An antibody Fv against a DUF1292 domain-containing protein

The starting design was an antibody Fv, with a heavy chain (HC) and a light chain (LC), set against an acidic and aromatic face of a DUF1292 domain-containing protein from Eubacteriales. All the structures and binding effects here came from computation, not experiment.

The target, possibly one domain of the protein: MTEREIMAFKDESGEKVDFEVVAKLKVESKDYMILAPLDGNEEDAFAFRVDIENGKPVYNFVEDEKEFEKVQNQYKAYTEKE

The starting Fv, numbered sequentially along each chain: VH: QVQLLQSGAELVRPGSSVKISCKASGYTFTGHYIHWVKQRPGQGLEWIGQIYPALGLTHYNGNFRDKATLTADKSSSTAYMHLSSLTSEDSAVYFCARYDPELAALGYWGQGTLVTVSA VL: DIQMTQSPASLSVSVGETVTITCRASENIKGKLIWYQQKQGKSPQLLVYATSNLADGVPSRFSGSGSGTQYSLKINSLQSEDFGSYYCQHSYLMPRTFGAGTKLEIK

HC Tyr33 and CDR-H2 covered a hydrophobic patch on the target's strands, including Val17, Phe19, Pro37 and Phe46. HC Tyr99, LC Lys32 and LC Arg96 met the target loop carrying Asn41, Glu43 and Asp44, while CDR-L3 rested on the helical Phe68 and Gln72. Each mutant was compared with the working design, the best one up to that point.

HC L57R, in CDR-H2, was predicted to diminish binding sharply. Leucine had nestled among the target's Phe19, Phe46, Phe48 and Phe61, and with arginine no reliable pose emerged. Burying a charge in that aromatic cluster was probably costly.

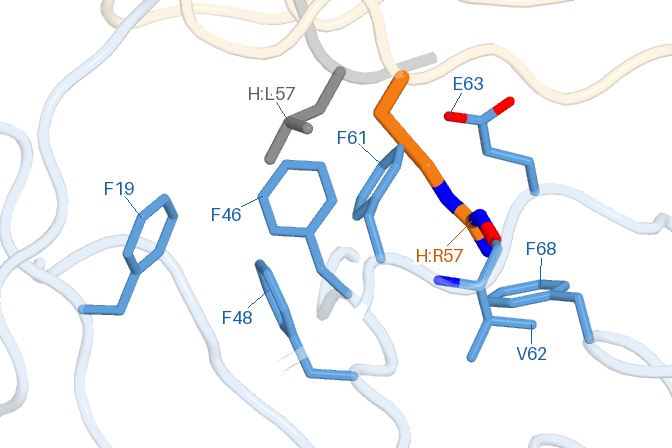
HC L57R near the target's Phe19, Phe46, Phe48 and Phe61, with the old side chain gray, the new one orange and target residues blue. Throughout, dashed lines are the polar contacts of just the one model drawn; the text counts only contacts that most of the models share.

The LC K32H mutant, in CDR-L1, was expected to be a much weaker binder. Lysine had formed a salt bridge with target Glu43, whereas the mutant could not be placed with confidence. Histidine, shorter and mostly neutral, presumably could not stand in for it.

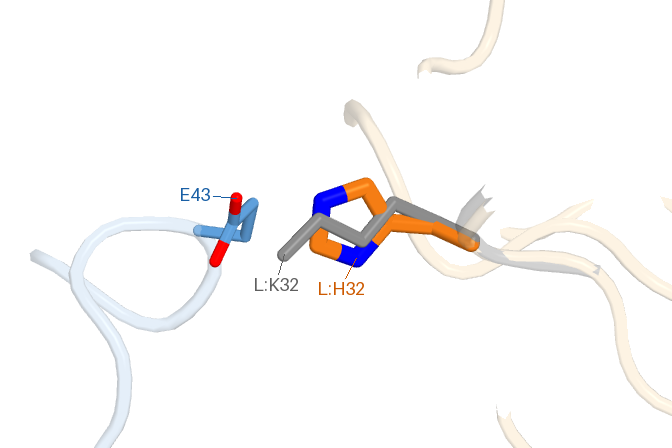
LC K32H beside target Glu43, with the mutant laid onto the earlier design's pose.

Nearby, LC K30G was predicted to diminish binding. Lysine had only grazed target Glu80, glycine made no lasting contact, and LC Tyr92 came to rest on target Lys76. The contacts explained little, though glycine may have loosened the loop.

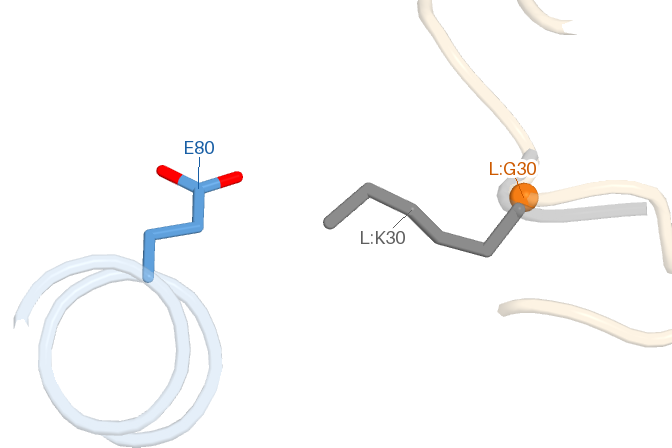
LC K30G and target Glu80.

A large predicted drop in binding followed LC L93A, in CDR-L3. Leucine had leaned on the target helix at Gln72, and the alanine mutant had no dependable pose. A methyl group was probably too small to support that contact.

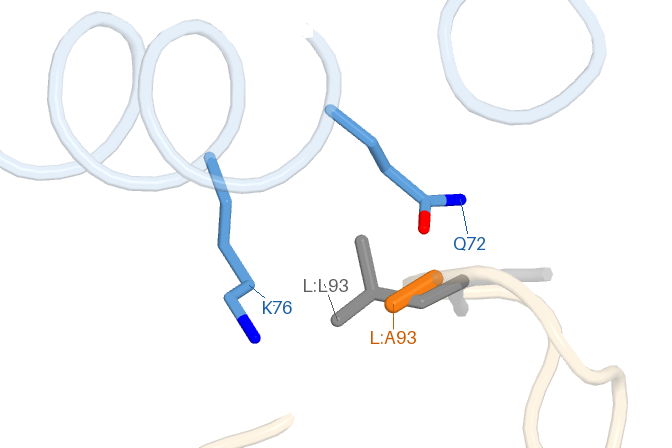
LC L93A with target Gln72 and Lys76.

HC Y99K, in CDR-H3, was predicted to boost binding, and it became the working design. Tyrosine had hydrogen-bonded to target Asn41 and Asp44. Lysine kept the bond to Asn41 and still lay against Asp44, now through a salt bridge. A positive charge apparently suited this acidic loop better than a hydroxyl.

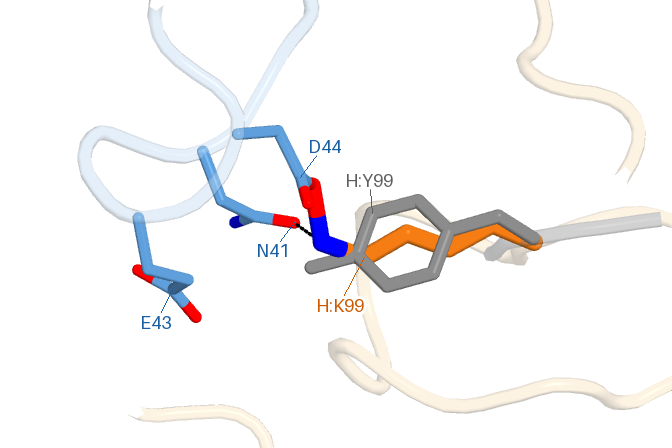
HC Y99K with target Asn41, Glu43 and Asp44.

With HC Y52R, in CDR-H2, the Fv was expected to bind far more weakly. The tyrosine ring had sat on target Pro37 and Phe46, and arginine left the pose uncertain. This nonpolar surface likely preferred a ring to a flexible, charged chain.

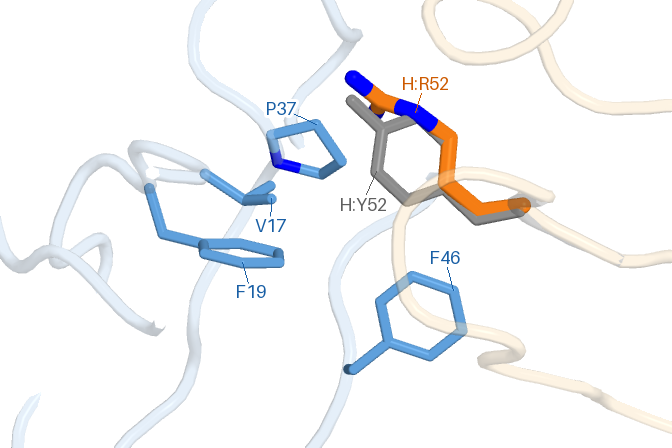
HC Y52R laid onto the earlier design's pose, near target Val17, Phe19, Pro37 and Phe46.

HC L55I, in the same loop, was also predicted to diminish binding greatly. Leucine had fitted against target Asp11, Val17 and Phe19, but its isomer gave no trustworthy pose. Because the two are similarly hydrophobic, shape was the likely cause: isoleucine branches closer to the backbone.

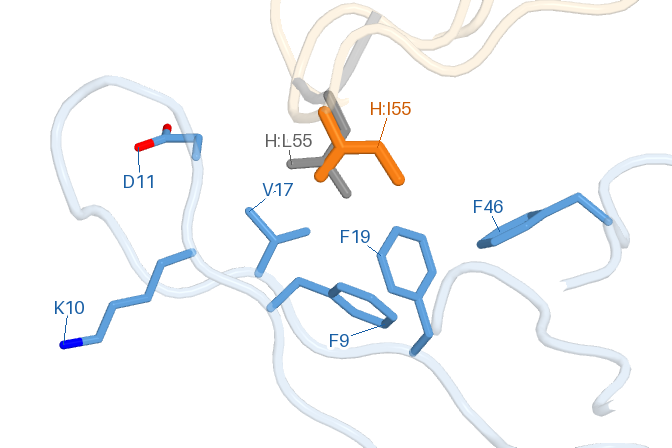
HC L55I with target Asp11, Val17 and Phe19.

HC L57V was expected to be a far weaker binder. Valine still touched target Phe46 and Phe61 but no longer reached Phe19 or Phe48. HC Leu55 picked up Phe46, while HC Tyr33 and Tyr52 lost it, and Tyr33 also left Pro37. Together with the arginine result, this suggested that the site needed both nonpolar character and leucine's reach.

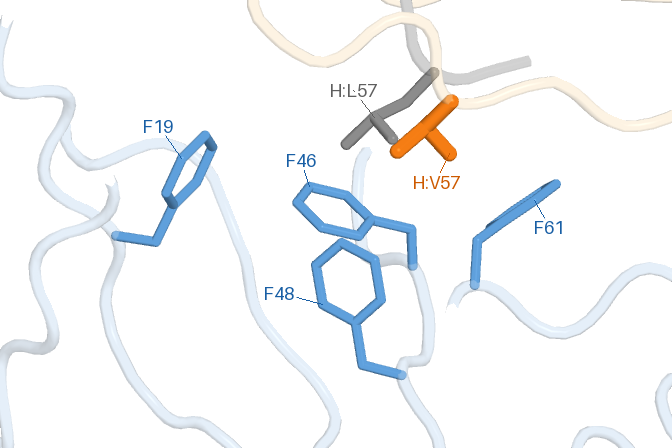
HC L57V among target Phe19, Phe46, Phe48 and Phe61.

For LC K32R, the prediction was a steep loss of binding. Arginine kept the salt bridge to target Glu43 and added one to Glu42, although HC Lys74 lost its bridge to target Glu12. These contacts hardly accounted for so large a loss. Since histidine had also fared badly, lysine's particular shape may have mattered along with its charge.

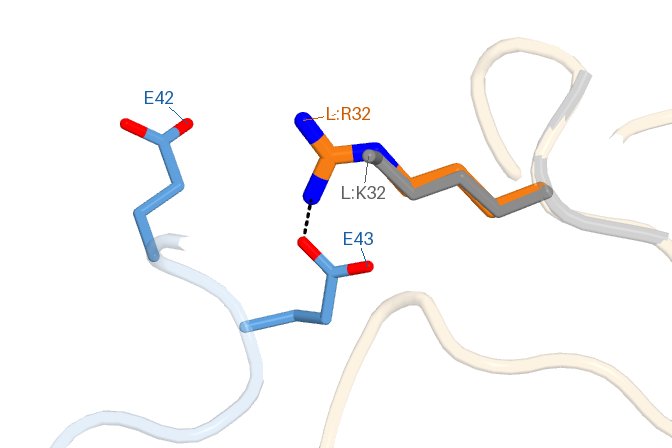
LC K32R with target Glu42 and Glu43.

HC Y33F, in CDR-H1, was expected to be a stronger binder and was carried forward alongside Lys99. The ring stayed against target Pro37, Asp44 and Phe46, giving up the hydroxyl's hydrogen bond to the Asp44 backbone. That bond was evidently dispensable, but the contacts did not show why removing it helped.

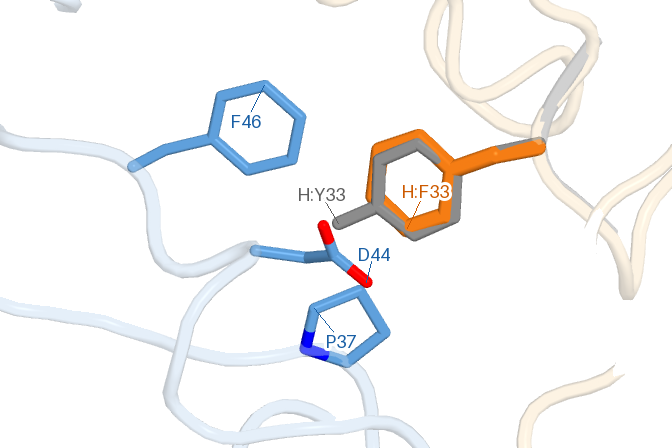
HC Y33F with target Pro37, Asp44 and Phe46.

HC A104R, in CDR-H3, was predicted to boost binding and joined the working design. Where alanine had merely brushed target Asn41, arginine lay along it and formed a salt bridge with Glu43. HC Lys99 now bridged to Glu43 too, and HC Tyr52 reached target Val17. LC Lys32 lost its packing on Glu43 but kept the salt bridge, and HC His59 lost a hydrogen bond to the target's Ala45 backbone. Extra positive charge at the acidic loop probably outweighed those losses.

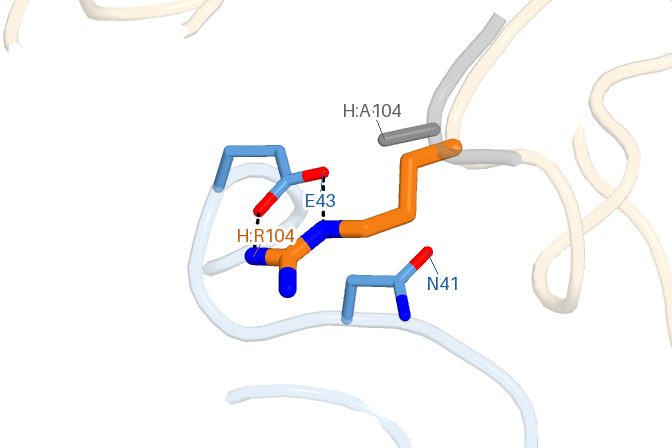
HC A104R with target Asn41 and Glu43.

The CDR-H2 mutant HC H59Y was expected to be a weaker binder. Tyrosine retained histidine's contacts with target Phe46 and Phe68, added Phe61, and hydrogen-bonded to the backbone of Ala45 and Ala47. However, HC Tyr52 came away from target Val17. The larger ring may have displaced the loop, so more local contacts need not mean a better fit overall.

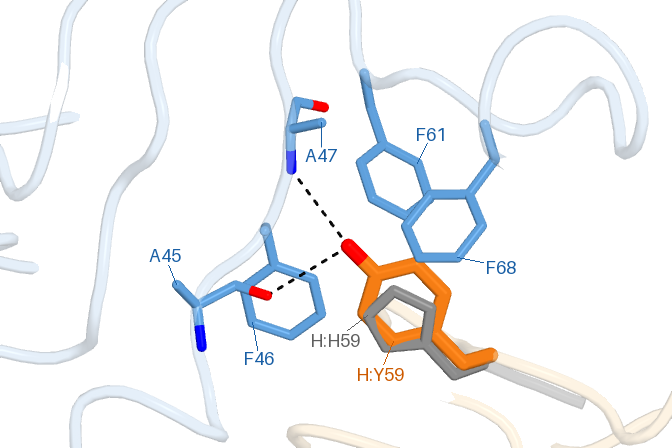
HC H59Y with target Ala45, Phe46, Ala47, Phe61 and Phe68.

LC M94Y, in CDR-L3, left predicted binding about the same, and methionine stayed. Both residues rested on target Phe68 and bonded to Gln72 through their own backbone. Tyrosine's added hydrogen bond to the backbone of target Glu43 brought no clear benefit, perhaps because it only replaced one with water.

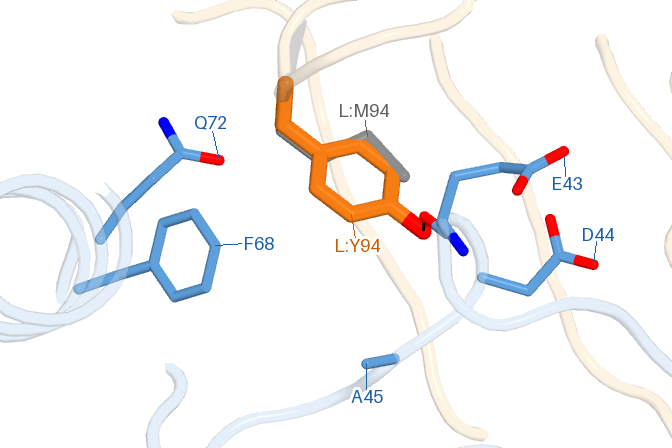
LC M94Y with target Glu43, Phe68 and Gln72.

HC T58M, in CDR-H2, was expected to bind much as before and was not kept. Threonine had only skimmed target Phe46 and Phe61, and methionine did likewise while also brushing Glu63. The position seemed too peripheral to matter much.

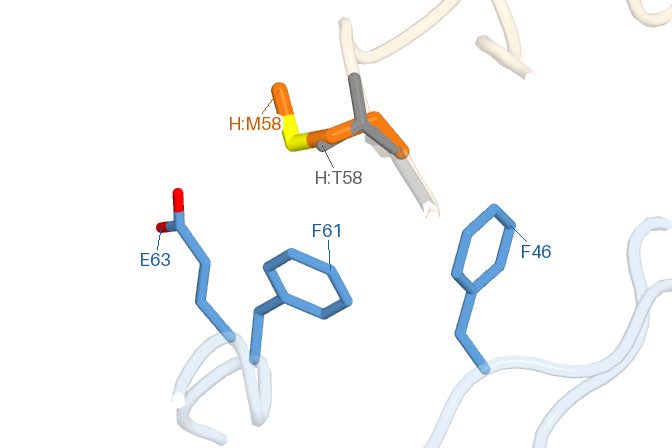
HC T58M near target Phe46, Phe61 and Glu63.

Little change in binding was predicted for HC F33N, so phenylalanine remained. Asparagine traded the ring's packing on target Pro37, Asp44 and Phe46 for a hydrogen bond to Asp44, and HC His59 regained its bond to the Ala45 backbone. The polar contacts may have compensated, so a ring did not appear essential here.

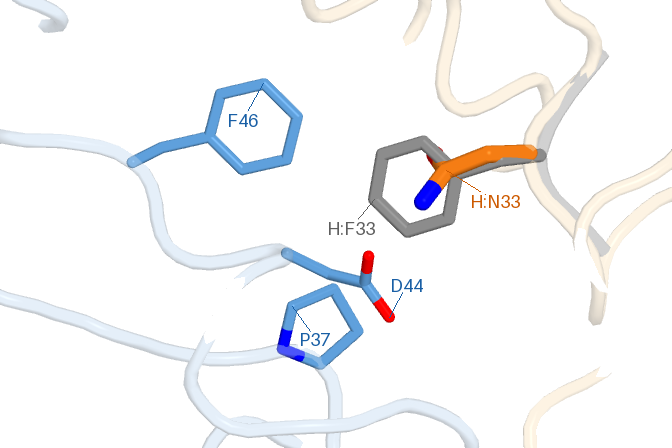
HC F33N with target Pro37, Asp44 and Phe46.

LC L93Y was expected to be neither stronger nor weaker, and leucine was retained. Tyrosine extended along the target helix from Gln72 to Tyr75 and Lys76 and hydrogen-bonded to Thr79, while the bond from HC His59 to target Ala45 returned. Set beside the alanine mutant, this suggested that the position needed some bulk but gained little beyond leucine.

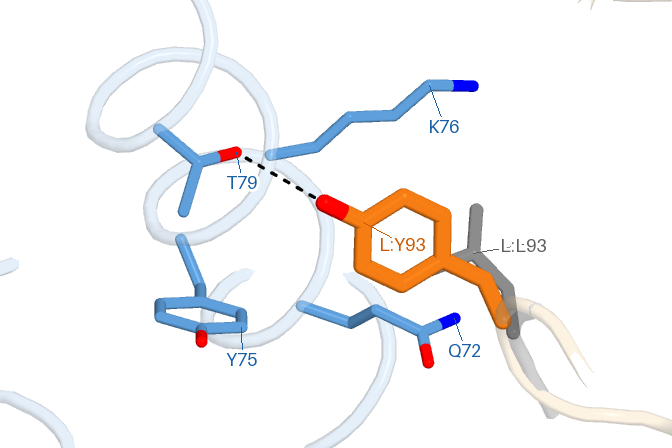
LC L93Y with target Gln72, Tyr75, Lys76 and Thr79.

HC K99S was predicted to diminish binding. Serine made no stable contact, forfeiting lysine's hydrogen bond to target Asn41 and its salt bridges to Glu43 and Asp44. HC Gln50, His59 and Arg104 gained hydrogen bonds to the target, but HC Tyr52 lost target Val17 and HC Arg65 lost its bridge to target Glu65. Lysine had now outperformed both tyrosine and serine, which pointed to the value of a long, positive side chain.

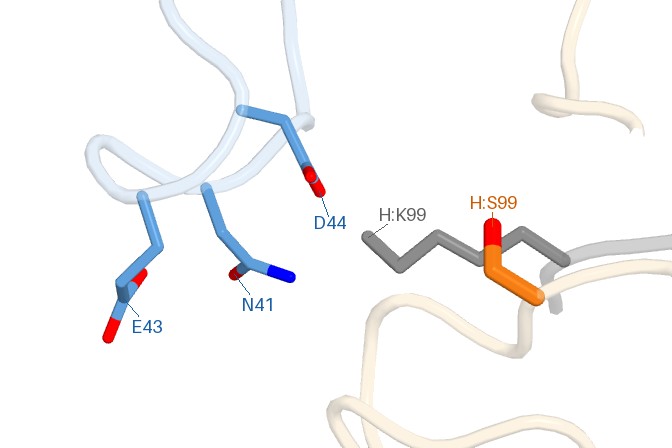
HC K99S with target Asn41, Glu43 and Asp44.

The best design overall carried HC Y33F, Y99K and A104R, with the LC unchanged. It had a confidently modelled interface and was expected to be a much stronger binder than the starting Fv.

Its sequence was: VH: QVQLLQSGAELVRPGSSVKISCKASGYTFTGHFIHWVKQRPGQGLEWIGQIYPALGLTHYNGNFRDKATLTADKSSSTAYMHLSSLTSEDSAVYFCARKDPELRALGYWGQGTLVTVSA VL: DIQMTQSPASLSVSVGETVTITCRASENIKGKLIWYQQKQGKSPQLLVYATSNLADGVPSRFSGSGSGTQYSLKINSLQSEDFGSYYCQHSYLMPRTFGAGTKLEIK

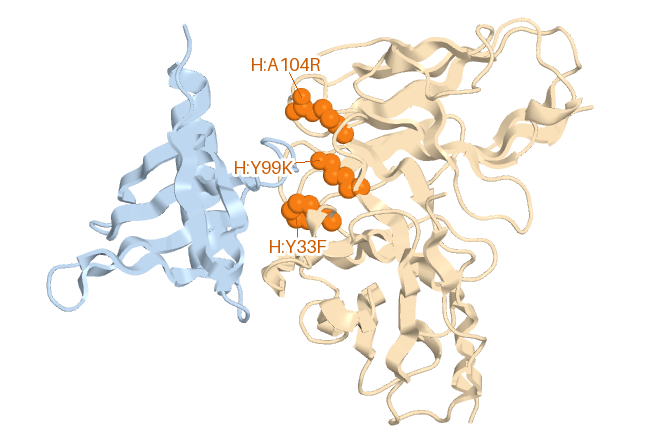
The whole final complex, with the target pale blue, the binder pale orange and the side chains that differ from the start as orange spheres.

For this target, the predictions favored closely fitted packing on the hydrophobic strands, from tyrosine at HC 52 and leucines at HC 55 and 57. At the loop bearing Asn41, Glu43 and Asp44, they favored positive charge: lysine at HC 99, arginine at HC 104 and lysine in particular at LC 32. Against the helix, LC 93 needed the bulk of leucine or tyrosine. HC 33 did as well with asparagine as with phenylalanine, and HC 58 and LC 94 tolerated the changes tried. The things to avoid were charge or beta-branched replacements on the hydrophobic patch, small residues at HC 99, LC 30 and LC 93, and tyrosine at HC 59.